Researcher: How does a nanobody grip a site where greasy side chains sit among charged groups and exposed backbone that needs hydrogen-bond partners? The target is an FlgD Ig-like domain-containing protein from the FCB group.

Target: MQLKQNYPNPFNPATTIPFALSADLFANGHRPVVSLKIYNVLAQLVATPILQGSGEQVDNLQLSCSSATECSFSAYWDGNVRSTGQQAASGVYIYQLVVDGRRFTKKMIIMK

Starting nanobody: EVQLVESGGGLVQAGGSLRLSCVASGITFDRLFQAWYRQPPGNERDWVATILEDETYYADSVKGRFTVSRDNAKNTLYLQMNSLEPEDTATYYCWDMQRQIWGQGTLVTVSS

The predicted pose of the binder on its target:
């Protein structure tokens, strides 16, 4: 499974965060639980992006896959800070994917 | 299980220097996101500094006086604190974002 680099990066105001899960995570009817969260350099939670297609926040979300090899997903962040509804400032942010307790982390850049 | 252990705290006169260390045990630091926080007596935990890959970020109150660094060979995060002031008195904690864990803290007391 793989957390991929967001695009565009740098971005303003919105970005797409792709990730891929191996089909074996769905074996035996298992549905992996996934969270994707965005933090600033103070490690404060800034946002939880939404899953493209369903529009659900990627927060303890159970995913399904019908592919035999790999399932690709994309999350979308409009660049708004969850707590204020205002656009996030220019700067460096990180995003962390958690899949059944396994963590993957990458950085992204807002440049206004 | 990964644990973070801070050391190097103590009593120091205003204007003095200290170097704090945070050693990860159990596994190696990743090279992504580690940070220092501090909790002054009777107050909430405040952000001090972040190292994110090769970039460093500082709270305004410590810019120019504190330097965060990481030695991957020693699996250690450092905080060099110069020109210490009484308001720097706090318990200092290290943070690892990948595993979302805190250290136990090391007390720094700056006397006037």
């Amino acid at each position: 499974m793989q957390l991929k680099q967001n695009y565009p990066n740098p971005f303003n105001p919105a970005t797409t965060i792709p990730f891929a899960l191996s089909a074996d995570l769905f074996a035996n009817g298992h549905r992996p639980v996934v969270s994707l969260k965005i933090y600033n350099v103070l490690a404060q939670l800034v946002a939880t992006p939404i899953l493209q297609g369903s529009g659900e926040q990627v927060d303890n979300l159970q995913l399904s896959c019908s592919s035999a090899t790999e399932c690709s997903f994309s999350a979308y962040w409009d660049g708004n800070v969850r707590s204020t509804g205002q656009q996030a400032a220019s700067g460096v942010y990180i995003y962390q994917l958690v899949v059944d307790g396994r963590r993957f982390t990458k950085k992204m850049i807002i440049m206004k | 299980e990964v644990q973070l252990v801070e050391s190097g705290g103590g009593l120091v006169q205003a204007g003095g220097s200290l170097r704090l260390s945070c050693v990860a045990s159990g596994i190696t630091f990743d090279r992504l996101f580690q940070a220092w926080y501090r909790q002054p007596p009777g107050n909430e935990r405040d952000w001090v500094a972040t190292i994110l890959e090769d970039e460093t970020y500082y709270a305004d109150s410590v810019k120019g006086r504190f330097t965060v660094s990481r030695d991957n060979a020693k699996n250690t995060l450092y905080l060099q604190m110069n020109s210490l002031e009484p308001e720097d008195t706090a318990t200092y904690y290290c943070w690892d974002m990948q595993r979302q864990i805190w250290g136990q803290g090391t007390l720094v007391t700056v006397s006037s």

Modeller: Every structure and binding outcome here is a computed prediction, and none is a measurement. Numbering runs sequentially along each chain, without an antibody scheme. The site combines target strands, including Y39, V92, I94, Q96 and R103 to K107, with a loop from N40 to A43. Each step mutates the nanobody and is compared with the parent sequence, the best design so far.

Researcher: Is the nanobody predicted to be a worse binder after E55P?

Modeller: Yes, far worse. E55 in CDR2 only grazes target V92, yet with proline no reliable pose emerges. Proline restricts the backbone and removes its amide hydrogen, which may distort the loop.

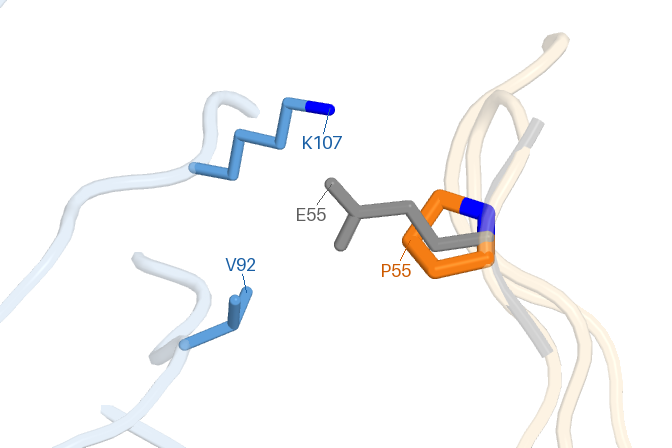
E55P near target V92 and K107, with the old side chain gray, the new one orange and target residues blue. Each close-up shows one of several predicted models, with close polar atoms joined by dashes; the discussion ignores those that don't recur across predictions.

Researcher: Assume L52D+Q98I is introduced. Is binding predicted to drop?

Modeller: Yes, steeply, and the pose becomes uncertain. L52 in CDR2 rests against target V92, I94 and K107, a largely greasy setting for aspartate. Q98 in CDR3 hydrogen-bonds to target Q96, T105 and the R103 backbone, and isoleucine has no polar side chain to offer. Either mutation could be responsible.

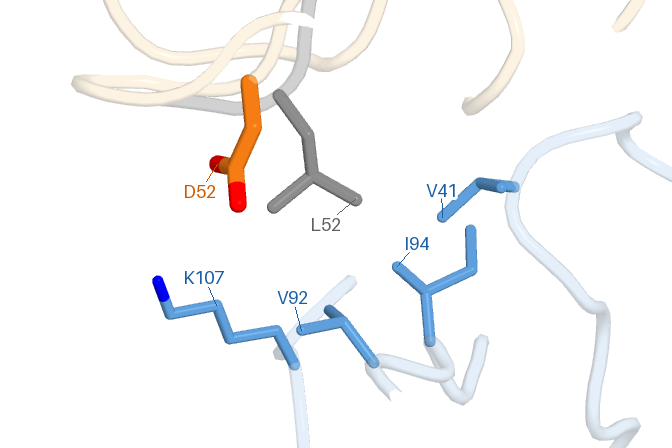
L52D laid onto the parent's pose, with target V41, V92, I94 and K107.

Researcher: Would T50F beat the parent sequence at binding?

Modeller: Probably not; it is predicted to fall far short, with no dependable pose. T50 in CDR2 hydrogen-bonds to the backbone of target V41. Phenylalanine removes the hydroxyl and probably crowds that spot.

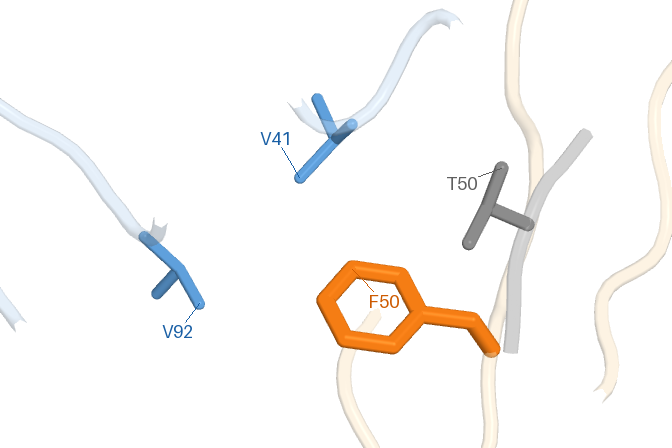
T50F beside target V41 and V92.

Researcher: What does M97Q do to binding?

Modeller: It sharply weakens predicted binding. M97 in CDR3 lies against target Y39 and makes a backbone hydrogen bond to target Q96. Glutamine has similar reach but a polar tip, perhaps unsuited to this surface, and the variant cannot be placed reliably.

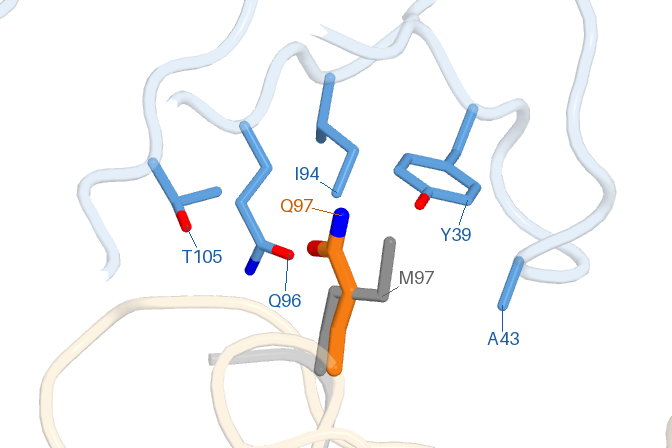
M97Q laid onto the parent's pose, with target Y39, I94 and Q96.

Researcher: Does M97L make it a weaker binder?

Modeller: Yes, much weaker in the prediction, again without a trustworthy pose. Leucine is hydrophobic but branched. Together with glutamine, this suggests that the space by target Y39 needs methionine's slender shape as well as its nonpolar character.

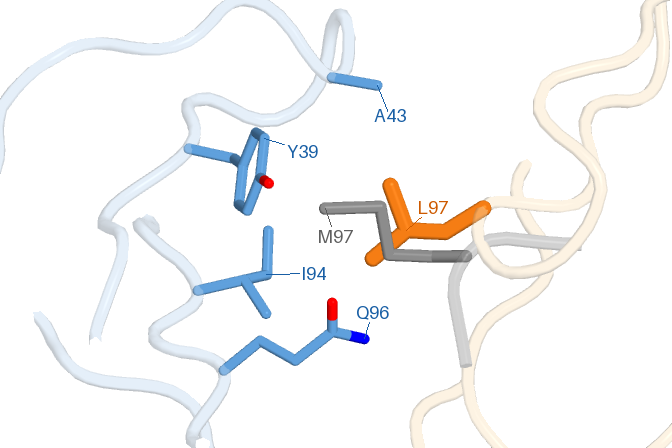
M97L near target Y39, A43 and I94.

Researcher: Is binding preserved with F33W?

Modeller: No, predicted binding is greatly reduced. F33 in CDR1 nestles among target V41, A43 and I94. Tryptophan leaves the pose unresolved, possibly because its larger ring system does not fit.

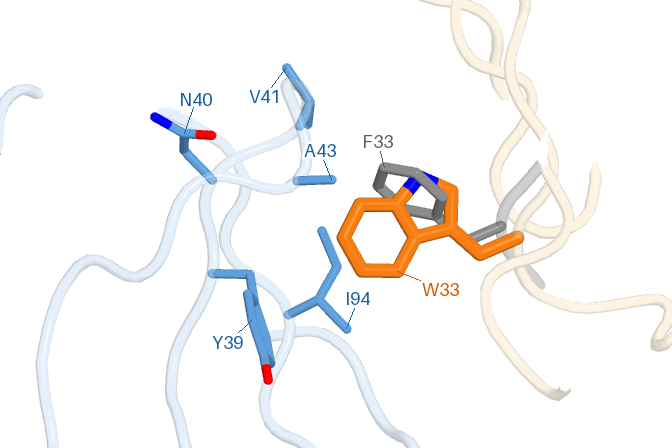
F33W among target V41, A43 and I94.

Researcher: Is it a worse binder after Y57L?

Modeller: Yes, it is predicted to bind far worse, and no convincing pose remains. Y57 in CDR2 covers target V41, and leucine may lack the breadth to replace its ring.

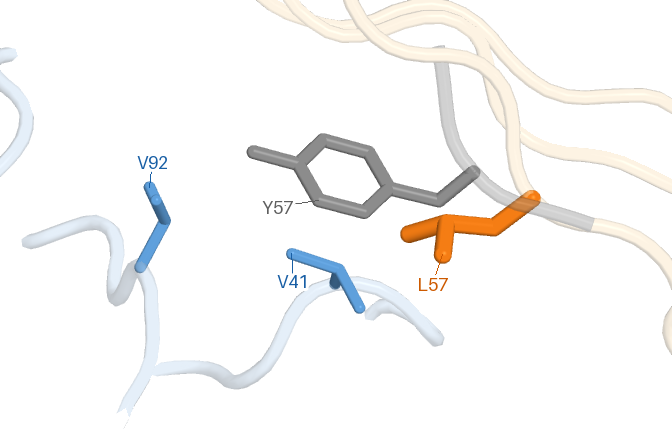
Y57L beside target V41 and V92.

Researcher: If R31E is introduced, is binding predicted to drop?

Modeller: Yes, plainly. Neither residue at this CDR1 position keeps steady contact with the target, so contacts do not explain it. The charge reversal may act at a distance.

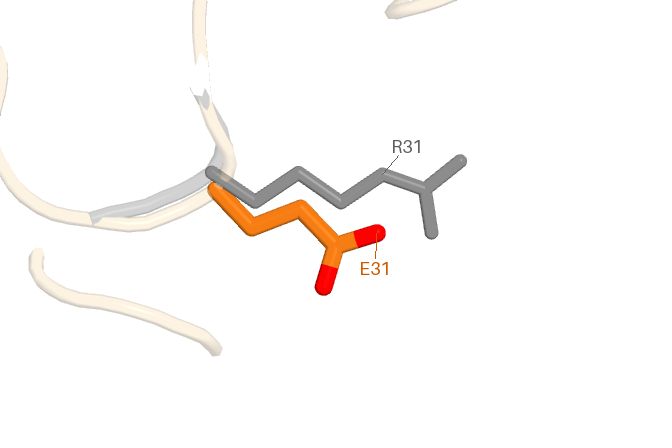
R31E, with no target residue close enough to draw.

Researcher: Would E55L outdo the parent sequence?

Modeller: Most likely, yes: predicted binding improves, and E55L is carried forward. Leucine only brushes target V92, as glutamate does, so the contacts give no clear reason. It may remove a charge from beside a greasy patch without proline's backbone constraint.

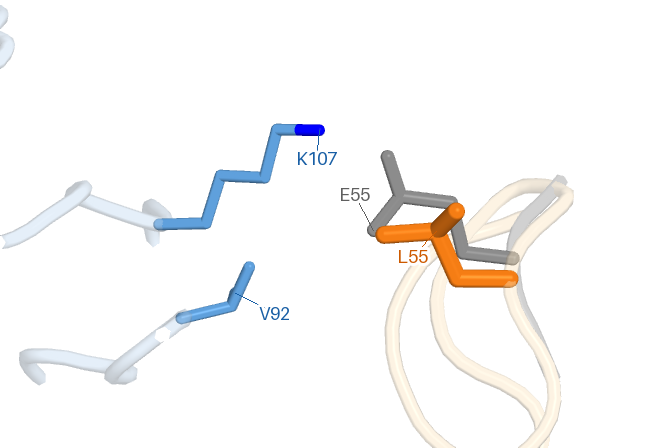
E55L near target V92 and K107.

Researcher: What does D54E+R99N do?

Modeller: Nothing notable; predicted binding holds steady, and the parent sequence stays. Position 54 in CDR2 has no lasting target contact with either acid. Position 99 in CDR3 just skims target R103 before and after.

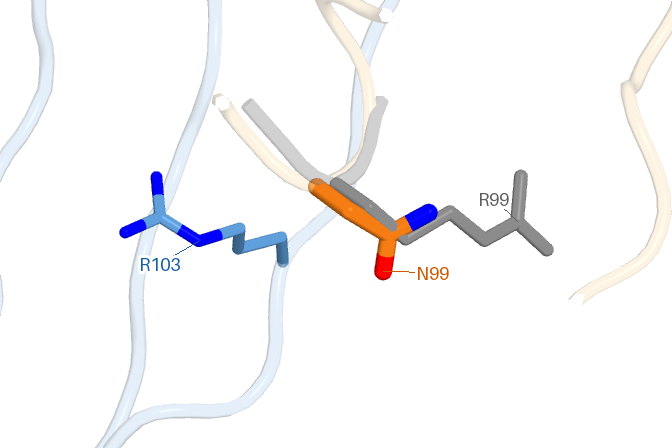
R99N beside target R103.

Researcher: Does W95F+R99N weaken the binder?

Modeller: No, it is predicted to be stronger, and both mutations are kept. In this parent, W95 in CDR3 hardly reaches target A43, whereas F95 settles against it, perhaps because the smaller ring fits better. N99 still skims target R103 but removes a positive charge near it. Neither mutation is tested alone, so the credit stays shared.

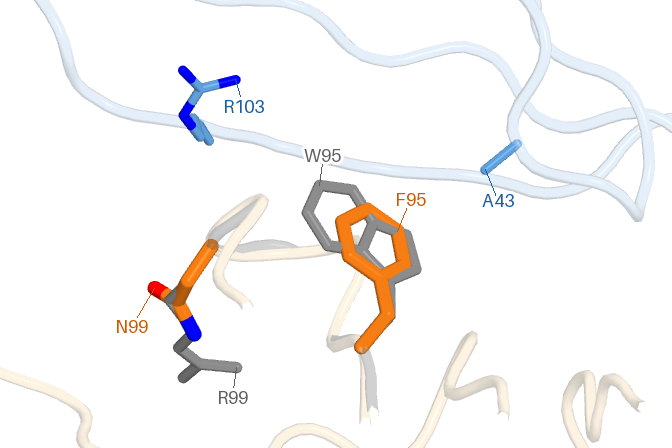
W95F+R99N with target A43 and R103.

Researcher: Is binding preserved with D54E alone?

Modeller: Yes, essentially preserved in the prediction. The longer side chain keeps the same charge and still finds no steady partner on the target. The parent sequence retains D54.

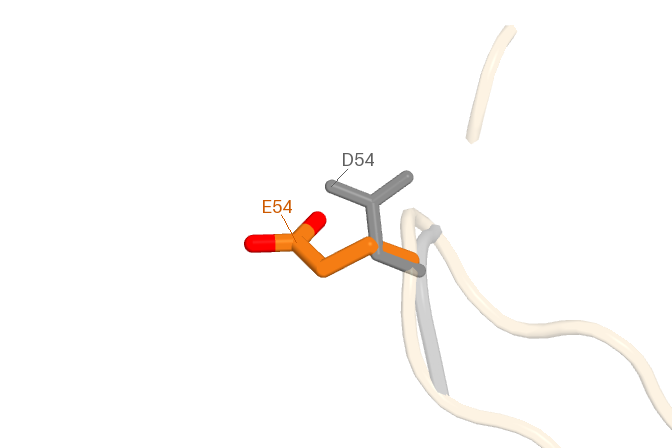
D54E, with no target residue close enough to draw.

Researcher: Is it a worse binder after N99F+Q100A?

Modeller: Yes, it is predicted to bind worse. Q100 in CDR3 hydrogen-bonds to target Y39 and Q96 and leans on R103, while alanine keeps only a faint touch on R103. F99 adds no real contact, and binder Q98 loses its backbone hydrogen bond to target Q96. Those losses could explain the result, though the mutations are not separated.

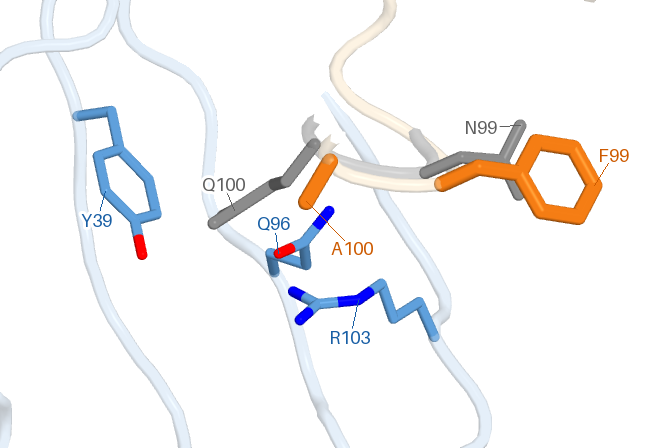
N99F+Q100A near target Y39, Q96 and R103.

Researcher: Assume M97N+Q98E is introduced. Is binding predicted to drop?

Modeller: Yes, heavily, with no credible pose. M97 now lies against target Y39 and I94, and asparagine is shorter and polar. Glutamate loses the side-chain donor that Q98 can offer the target's R103 backbone. Both are plausible causes.

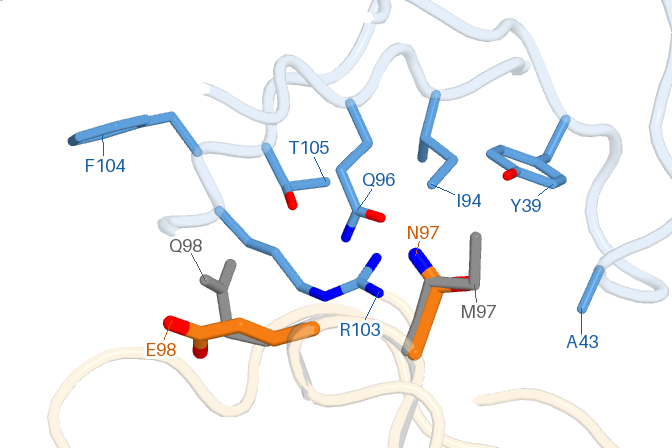
M97N+Q98E laid onto the parent's pose, with target Y39, I94, Q96, R103 and T105.

Researcher: Would Q100L beat the parent sequence?

Modeller: Probably not; the prediction puts it far behind. Leucine still presses against target R103, but it gives up the hydrogen bonds to Y39 and Q96, apparently with nothing in exchange.

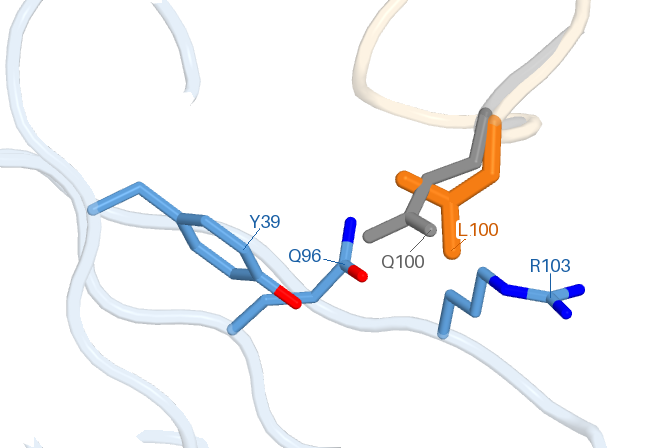
Q100L near target Y39, Q96 and R103.

Researcher: What does Q100W do to binding?

Modeller: It strengthens predicted binding and joins the parent sequence. Tryptophan also gives up those hydrogen bonds, but it lies against both target Y39 and R103. A broad aromatic face suits tyrosine and arginine neighbours, and may repay the loss in a way that leucine and alanine cannot.

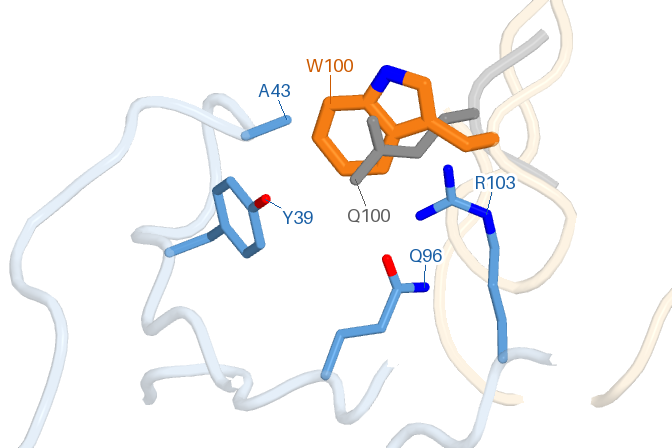
Q100W near target Y39, Q96 and R103.

Researcher: Does Y57I+W100N make it a weaker binder?

Modeller: Yes, far weaker as modelled, and the pose is in doubt. The pair removes the rings that cover target V41 and target Y39 and R103, respectively. That fits the earlier steps, but blame cannot be divided.

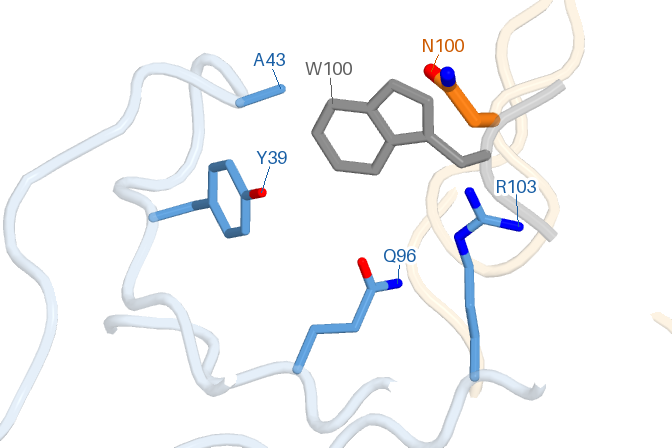
W100N near target Y39, Q96 and R103.

Researcher: Is binding preserved with F95Y?

Modeller: No, predicted binding falls a long way. In this parent, either ring only grazes target A43, but neighbouring contacts shift. Binder M97 loses target A43 and I94, and binder W100 leaves target Y39 for contact and a hydrogen bond with Q96. Binder L52 gains target K107. The added hydroxyl may displace CDR3, at a cost the new contacts do not cover.

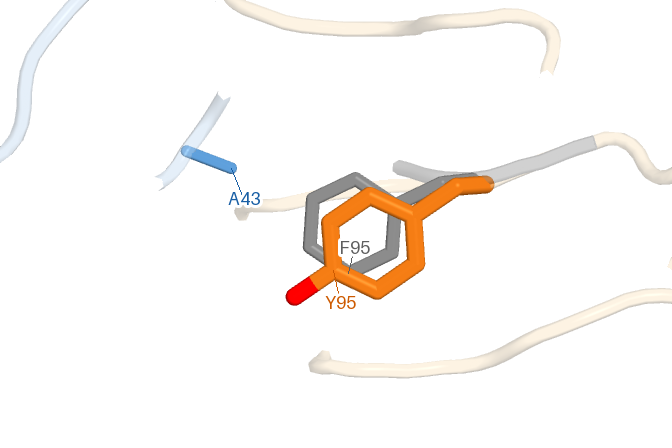
F95Y beside target A43.

Researcher: Which design comes out best?

Modeller: The one carrying E55L+W95F+R99N+Q100W, which is predicted to bind far better than the start, with a confidently modelled interface.

Final nanobody: EVQLVESGGGLVQAGGSLRLSCVASGITFDRLFQAWYRQPPGNERDWVATILEDLTYYADSVKGRFTVSRDNAKNTLYLQMNSLEPEDTATYYCFDMQNWIWGQGTLVTVSS

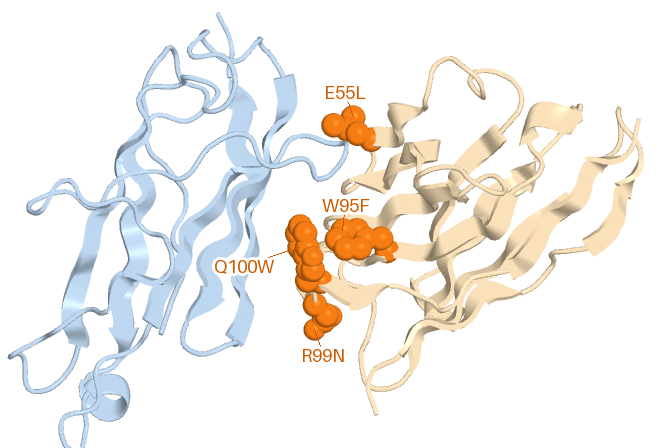
The final complex, with the target pale blue, the binder pale orange and side chains that differ from the start as orange spheres.

Researcher: So what does this target want from a binder?

Modeller: The predictions favor closely fitted nonpolar side chains over target V41, A43, V92 and I94: binder F33, L52, an aromatic Y57 and an unbranched M97. They favor a broad ring at binder position 100, spanning target Y39 and R103, and leucine at 55. F95 with N99 is favored as a pair.

Polar anchors hold the edges. Binder T50 and framework Y37 hydrogen-bond to the target's V41 and L42 backbone, Q98 bonds to the R103 backbone and T105, and E53 forms a salt bridge with K107. Binder W47 covers target L42, and L32 meets T105 and K106, though Y37, E53, W47 and L32 are never varied here.

The predictions argue against extra bulk at binder positions 33 and 50, polar or branched replacements at 97, proline at 55, glutamate at 31, tyrosine at 95 and leucine at 57 or 100. At this site they reward a hydrophobic side chain only when its shape suits the surface it meets.